A binder for this site on a DUF559 domain-containing protein, from unclassified Eubacteriales, had to satisfy mixed chemistry. Aromatic and aliphatic side chains lay among acids and bases, across helices, strands and loops, so covering the greasy patches risked burying a charge without a partner.

Target sequence: MFYLEARELARKLRKEQTKSEKVFWEIVRGRKFCNLKFFRQHLIKIEYYGQERYFIADFYCEEKKIVIEIDGSIHDKTKEYDKLRDHLITTLGIKVIRIKNEELTAKEKLINTISQKLDVPLSFREGLGVSPR

The starting design was an 83-residue minibinder that met the site mainly with its first and fourth helices.

Starting sequence: MDLFEILRRSAEIFPPDVRRIMLRMVRLAAAGELSLAEAERLFRELKAAVARNPNISSHGSKRIWYQGLDLLRLADQRDRARQ

A model of the two together, with the target as the first chain:
């Protein structure tokens, strides 16, 4: 029941990308960013104290063990729940990186943000034909 | 802050019809009165309410879905403990 529900939601979300998700995807798809492979709306299964939990990452990179969440602003009302969720994801050794919509309007700023949080030098990416404006 | 308070506060940002269903599930769970059968019925209603709100963001949909499944797990655990 729970796995099938999670899988169906992930499939729906892959078909219905937001504008912000499309901007991020164009930067990273096809290994265009630091030769890293990203997956969209990636289902993550967590076994925690005998209970299965499922989370769907906006973007996931296995090579760096990171989740990217687009427009995942933390509100005062939701921050405790968001912390619980992020904690569960970190039990798999996965880092959660949140990128605001505002950060997607300037490609250079986004590349800098991702590189810093991924611990990947900017000069490595420049050889792949990405030219920020 | 306990789990039910966390869920209640998080639900405050949901659309009104989604929020109403979620808060009913939370109240019943906190009182030990949420059976798995009732939780499954309310989860189906929750999914229908989400479908009626096409402007919910992907993050909003995920948050609603995650919280609904948390309540289903609590109800299932309650029913197994009573058997």
């Amino acid at each position: 029941m729970f796995y099938l529900e999670a899988r169906e939601l992930a499939r729906k979300l892959r078909k219905e990308q937001t504008k912000s998700e499309k901007v991020f995807w164009e930067i990273v798809r096809g290994r265009k960013f630091c030769n890293l492979k990203f997956f969209r709306q990636h289902l993550i299964k967590i076994e925690y104290y005998g209970q299965e939990r499922y989370f769907i990452a906006d973007f996931y990179c296995e090579e760096k063990k990171i989740v990217i969440e687009i427009d995942g602003s933390i509100h005062d009302k939701t921050k405790e729940y968001d912390k619980l969720r992020d904690h569960l994801i970190t039990t798999l050794g996965i880092k959660v990186i949140r990128i605001k919509n505002e950060e997607l309007t300037a490609k250079e700023k986004l590349i800098n943000t991702i590189s810093q949080k991924l611990d990947v030098p900017l000069s490595f990416r420049e050889g792949l034909g990405v030219s920020p404006r | 802050m306990d789990l039910f308070e966390i869920l209640r506060r998080s639900a405050e940002i949901f659309p009104p019809d989604v929020r109403r269903i979620m808060l009913r599930m939370v109240r019943l769970a906190a009182a030990g009165e949420l059976s798995l059968a009732e939780a499954e019925r309310l989860f189906r209603e929750l999914k229908a309410a989400v479908a009626r709100n096409p402007n919910i963001s992907s993050h909003g949909s995920k948050r609603i879905w995650y919280q609904g499944l948390d309540l289903l797990r609590l109800a299932d655990q309650r029913d197994r403990a009573r058997q």

All structures and binding outcomes here were predicted by computation, and none was measured.

## Mutant 1: L3F

Binder Leu3, in helix 1, only grazed target Leu84. All told, the L3F variant was predicted to bind the target more strongly than the starting design. Phe3 rested against Leu84, probably because the larger ring reached hydrophobic surface that leucine had left uncovered. This mutant became the running best.

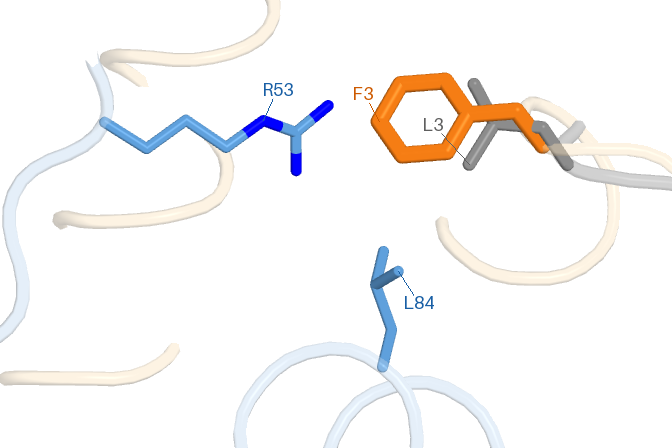
L3F near target Arg53 and Leu84, with the old side chain gray, the new one orange and target residues blue. Here and below, any dashes link polar atoms that lie close in one sampled model; the text counts only contacts that most of the models share.

## Mutant 2: V18A

Binder Val18, in helix 2, had no lasting contact with the target. By the prediction, the V18A variant should bind more tightly than the running best. Ala18 stayed clear of the target too, so the contacts did not explain the gain. The change was carried forward.

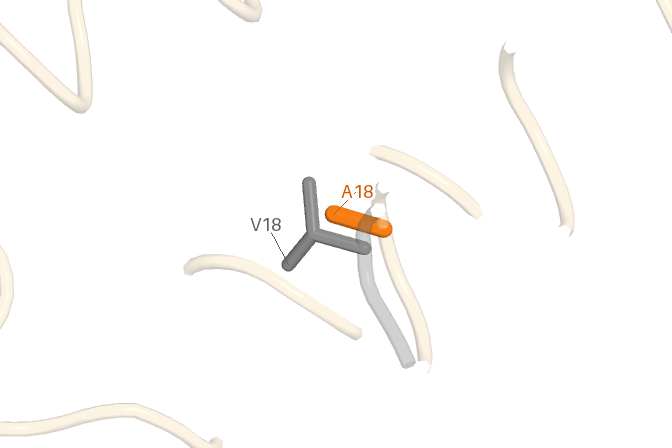
V18A, with no target residue close enough to be drawn.

## Mutant 3: G60D+L69M

In binder helix 4, Gly60 made no consistent target contact and Leu69 lay against target Phe2. The computed affinity of the G60D+L69M variant, set against the running best, came out ahead.

Asp60 found no partner, while Met69 reached target Glu5 as well as Phe2. Binder Arg63 and Tyr66 gained contacts with target Tyr81, and binder Arg9 no longer sat near the like charge of target Lys77. Flexible methionine may have fitted better, or replacing glycine may have steadied the helix. Neither change was tested alone, and both were kept.

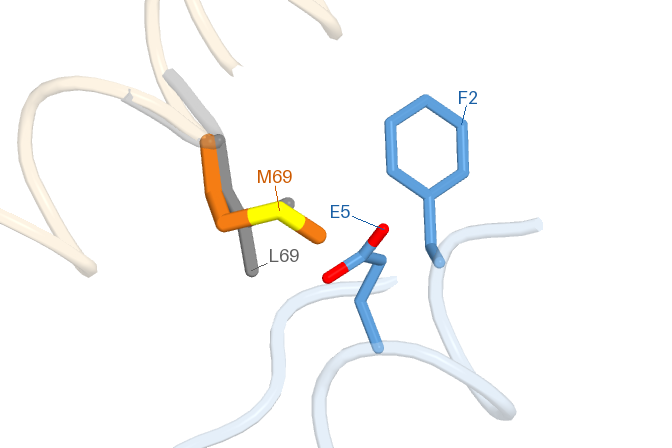
L69M beside target Phe2 and Glu5.

## Mutant 4: R9Y+I13G

In binder helix 1, Arg9 formed a salt bridge with target Asp76, and Ile13 nestled against target His75, Lys77 and Thr78. All told, the R9Y+I13G variant was predicted to bind far more weakly.

Tyr9 leaned on target Lys77 but gave up the salt bridge, and Gly13 only brushed His75 and Lys77. Losing either the charge pair or the hydrophobic cover could have been costly. The running best stood.

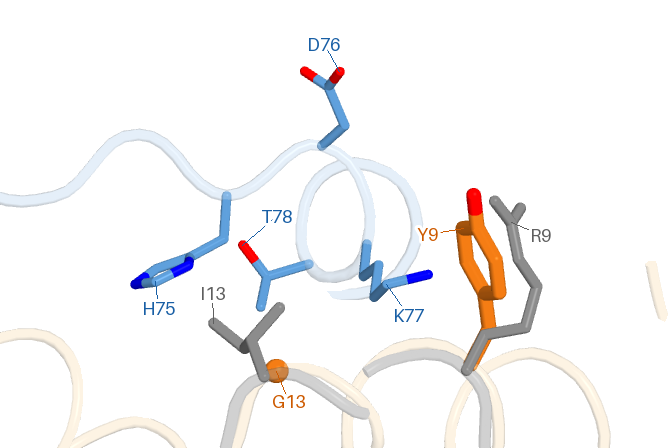
R9Y+I13G near target His75, Asp76, Lys77 and Thr78.

## Mutant 5: I13G

Here binder Ile13, with its contacts to target His75, Lys77 and Thr78, was changed alone. According to the model, the I13G variant should bind far less tightly than the running best.

Gly13 held no persistent contact, and binder Ser10 lost touch with target Thr78. Glycine probably left this patch uncovered and may also have loosened the helix. I13G alone was thus enough for a large predicted loss, leaving the effect of R9Y unresolved. It was dropped.

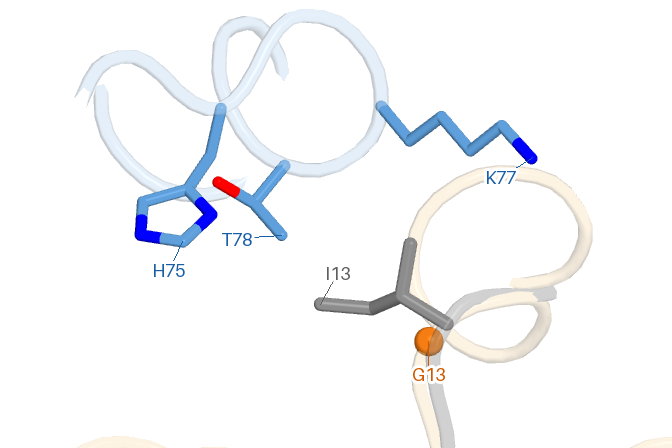
I13G facing target His75, Lys77 and Thr78.

## Mutant 6: K62L

Binder Lys62, in helix 4, lay along target Leu13 and Ile56, hydrogen-bonded to Gln41 and the Ile56 backbone, and formed a salt bridge with Asp58. The predicted affinity of the K62L variant came out behind that of the running best.

Leu62 touched target Leu9 and Leu13 but made none of the polar bonds. Lysine seemed to suit this spot because its carbon chain served the hydrophobic residues while its amine served the polar ones. Lys62 stayed.

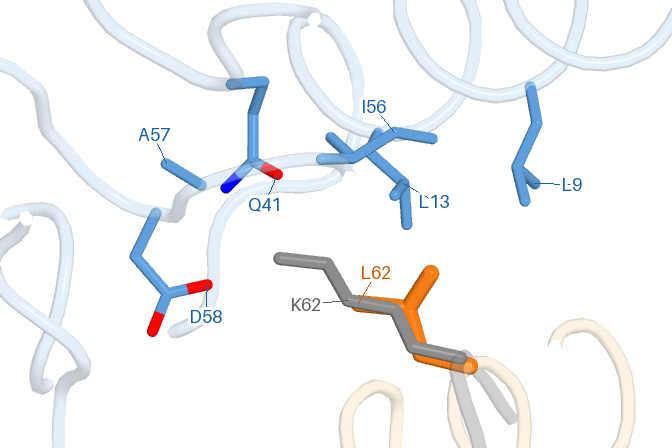
K62L among target Leu9, Leu13, Gln41, Ile56 and Asp58.

## Mutant 7: N53H

Binder Asn53 sat in a loop with no regular target contact. All told, the N53H variant was expected to bind no differently from the running best. His53 also stayed off the target, which probably made the swap immaterial to the interface. It was not kept.

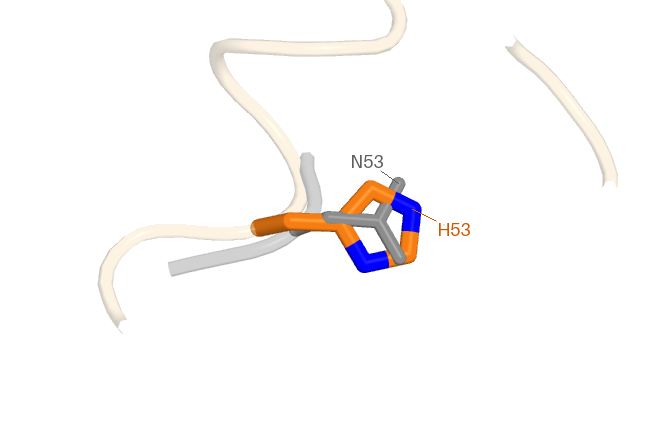
N53H, with no target residue near enough to show.

## Mutant 8: D70L

Binder Asp70, in helix 4, formed a salt bridge with target Arg53 and both touched and hydrogen-bonded to target Tyr81. As modelled, the D70L variant should bind far less tightly than the running best.

Leu70 merely skimmed Arg53, and binder Phe3, Phe43 and His59 lost contacts elsewhere. Leucine resembles aspartate in shape but can neither pair with a charge nor accept a side-chain hydrogen bond, so the carboxylate was the likely essential. Asp70 was retained.

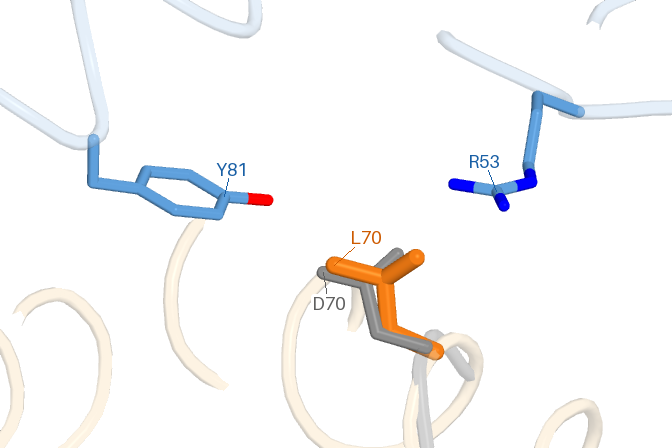
D70L next to target Arg53 and Tyr81.

## Mutant 9: S10A+I13G

In helix 1, binder Ser10 touched target Thr78 and shared a backbone-to-backbone hydrogen bond with target Lys77, while binder Ile13 covered target His75, Lys77 and Thr78. The computed affinity of the S10A+I13G variant, set against the running best, came out behind.

Ala10 preserved serine's contacts, as a backbone bond needs no hydroxyl, but Gly13 only grazed Lys77. The loss was milder than with I13G alone, perhaps because alanine favors a helix and partly offset the glycine. Neither change was kept.

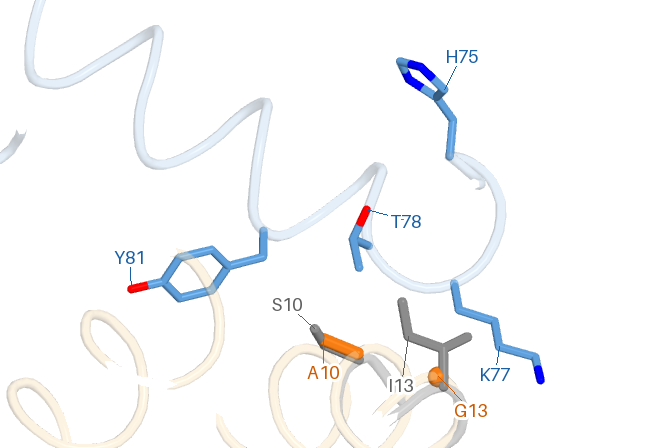
S10A+I13G near target His75, Lys77, Thr78 and Tyr81.

## Mutant 10: I6N+Q77N

Binder Ile6, in helix 1, pressed against target Glu80, Tyr81 and Leu84, and binder Gln77, in helix 4, touched and hydrogen-bonded to target Gln51. All told, the I6N+Q77N variant was predicted to bind much more weakly.

Asn6 made only glancing contact with target Lys77 and Glu80, and binder Phe3 came away from Leu84. Asn77 kept the hydrogen bond but not the packing. A polar amide on the hydrophobic patch seemed the likelier cause, though neither change was isolated. Both were discarded.

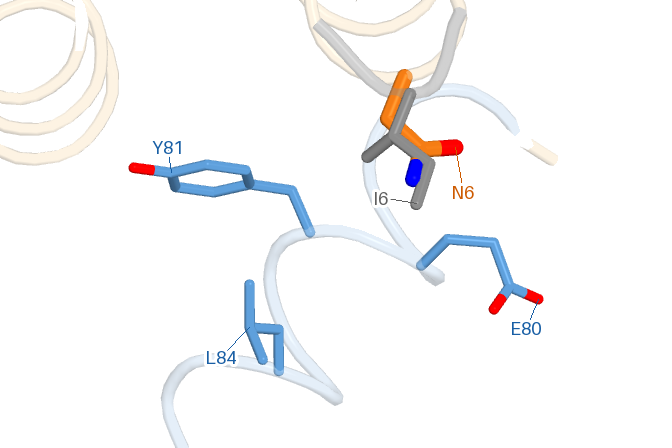
I6N beside target Glu80, Tyr81 and Leu84.

## Mutant 11: L7T+H59F

Binder Leu7, in helix 1, rested on target Tyr81. Binder His59, in helix 4, touched target Ile70 and Asp71 and hydrogen-bonded to the Ile70 backbone. Going by the prediction, the L7T+H59F variant should bind less tightly than the running best.

Thr7 lost Tyr81, and Phe59, whose ring cannot make that hydrogen bond, lay against target Arg85 instead. Binder Phe3 and Ile6 both left target Leu84. Either change could have caused the loss, and neither was carried forward.

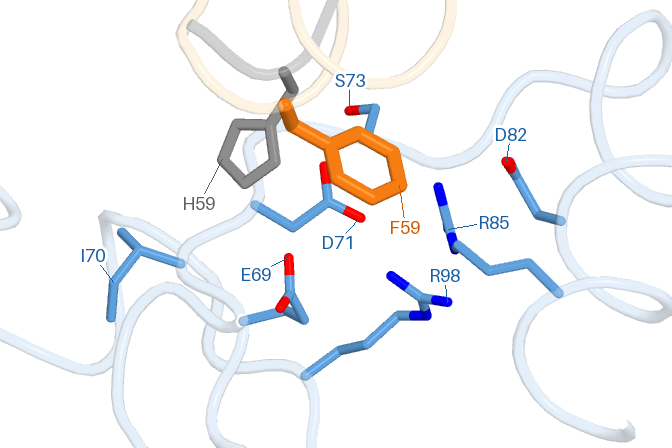
H59F near target Glu69, Ile70, Asp71, Asp82 and Arg85.

## Mutant 12: R63A

Binder Arg63, in helix 4, stretched across target Thr78 and Tyr81 and formed a salt bridge with target Asp82. The modelled affinity of the R63A variant fell behind that of the running best.

Ala63 reached none of these residues. Binder His59 picked up a hydrogen bond to Asp82, but this apparently could not replace arginine's combination of length and charge. Arg63 stayed.

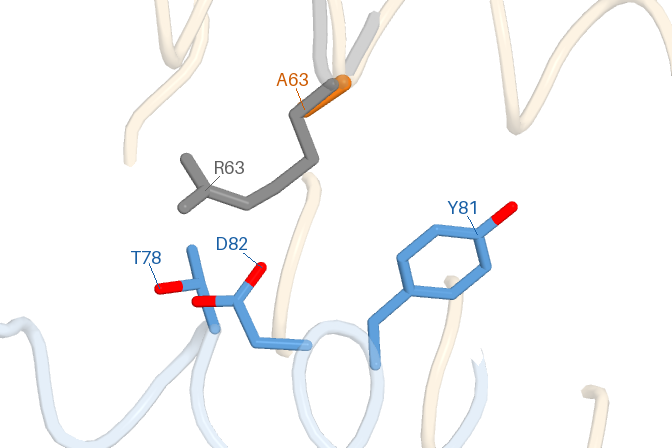
R63A facing target Thr78, Tyr81 and Asp82.

## Mutant 13: L72M

Binder Leu72, in helix 4, sat against target Phe2. All told, the L72M variant was predicted to bind about as strongly as the running best. Met72 kept that contact, suggesting that either nonpolar chain could cover the ring. The change was not adopted.

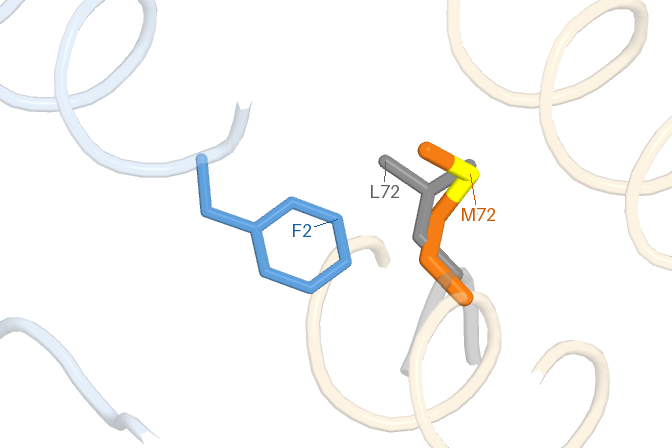
L72M beside target Phe2.

## Mutant 14: W65F+L72M

In binder helix 4, Trp65 covered target Glu5, Ala6 and Leu9, and Leu72 met target Phe2. By the calculation, the W65F+L72M variant should bind about as well as the running best.

Both new side chains kept their predecessors' partners. Since L72M alone had been neutral, the smaller aromatic ring appeared sufficient at position 65. The running best was unchanged.

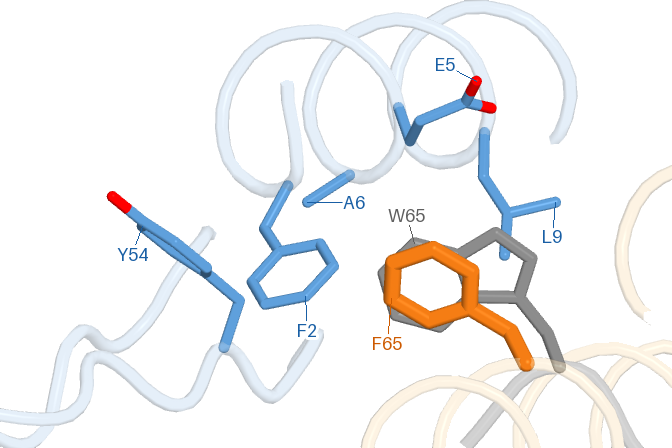
W65F among target Phe2, Glu5, Ala6, Leu9 and Tyr54.

## Mutant 15: Q67M

Binder Gln67, in helix 4, leaned on target Tyr81. The predicted affinity of the Q67M variant, set against the running best, came out about even. Met67 leaned on the same ring, so the contact probably depended more on side-chain length than on the amide. Gln67 was left in place.

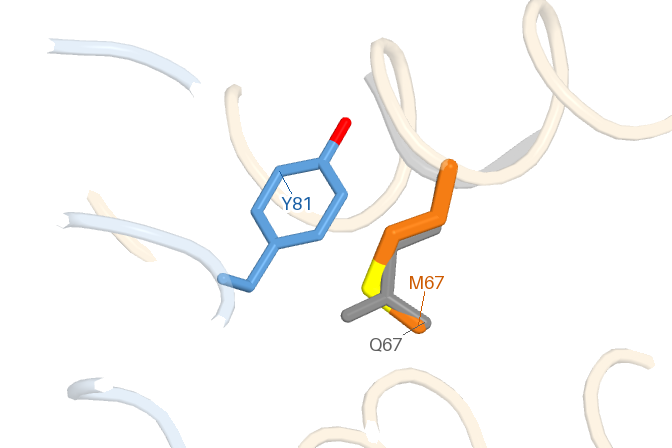
Q67M next to target Tyr81.

## Mutant 16: E40L

Binder Glu40, in helix 3, touched target Met1. All told, the E40L variant was expected to bind no differently. Leu40 scarcely reached Met1. That contact had also vanished in other neutral mutants, so it probably contributed little. The change was not kept.

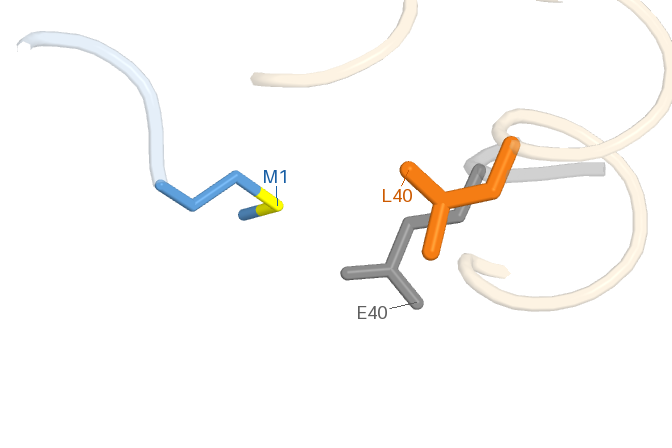
E40L near target Met1.

## The overall best

The best design was mutant 3, which carried L3F+V18A+G60D+L69M and was predicted, with a confidently modelled interface, to bind far more strongly than the starting design.

Final sequence: MDFFEILRRSAEIFPPDARRIMLRMVRLAAAGELSLAEAERLFRELKAAVARNPNISSHDSKRIWYQGMDLLRLADQRDRARQ

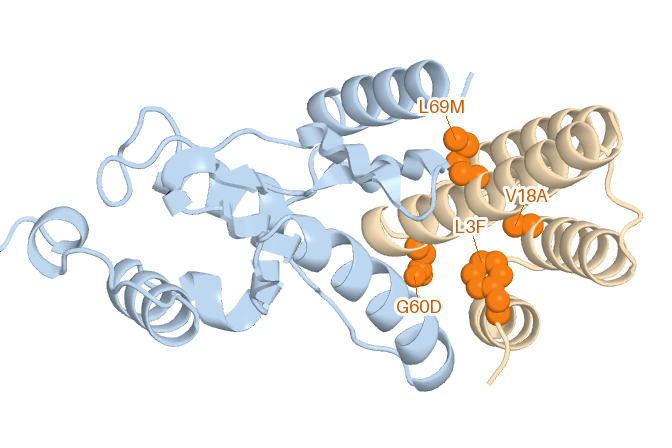
The final complex, with the target pale blue, the binder pale orange and side chains that differ from the start as orange spheres.

## What this target wanted

On binder helix 1, the predictions favored hydrophobic bulk: phenylalanine at position 3 for target Leu84, and isoleucine at 13 over target His75, Lys77 and Thr78. Binder Ile6 and Leu7 against target Tyr81 fitted the same pattern, though each was changed only as part of a pair.

On helix 4, they favored matched charges: binder Asp70 for target Arg53 and Tyr81, binder Lys62 for target Asp58 and Gln41, and binder Arg63 for target Asp82. Binder His59 may also have mattered, and Tyr66, though central, went untested.

Nonpolar cover of the target's first helix was more forgiving, accepting tryptophan or phenylalanine at binder position 65 and leucine or methionine at 72. Binder positions 40, 53 and 67 tolerated the swaps tried. Binder Ala18 was favored for reasons the contacts did not reveal, and Asp60 and Met69 were supported only together.

The predictions argued against glycine at binder position 13, against trading the charged side chains at 62, 63 and 70 for nonpolar ones and, less certainly, against small polar residues at 6 and 7.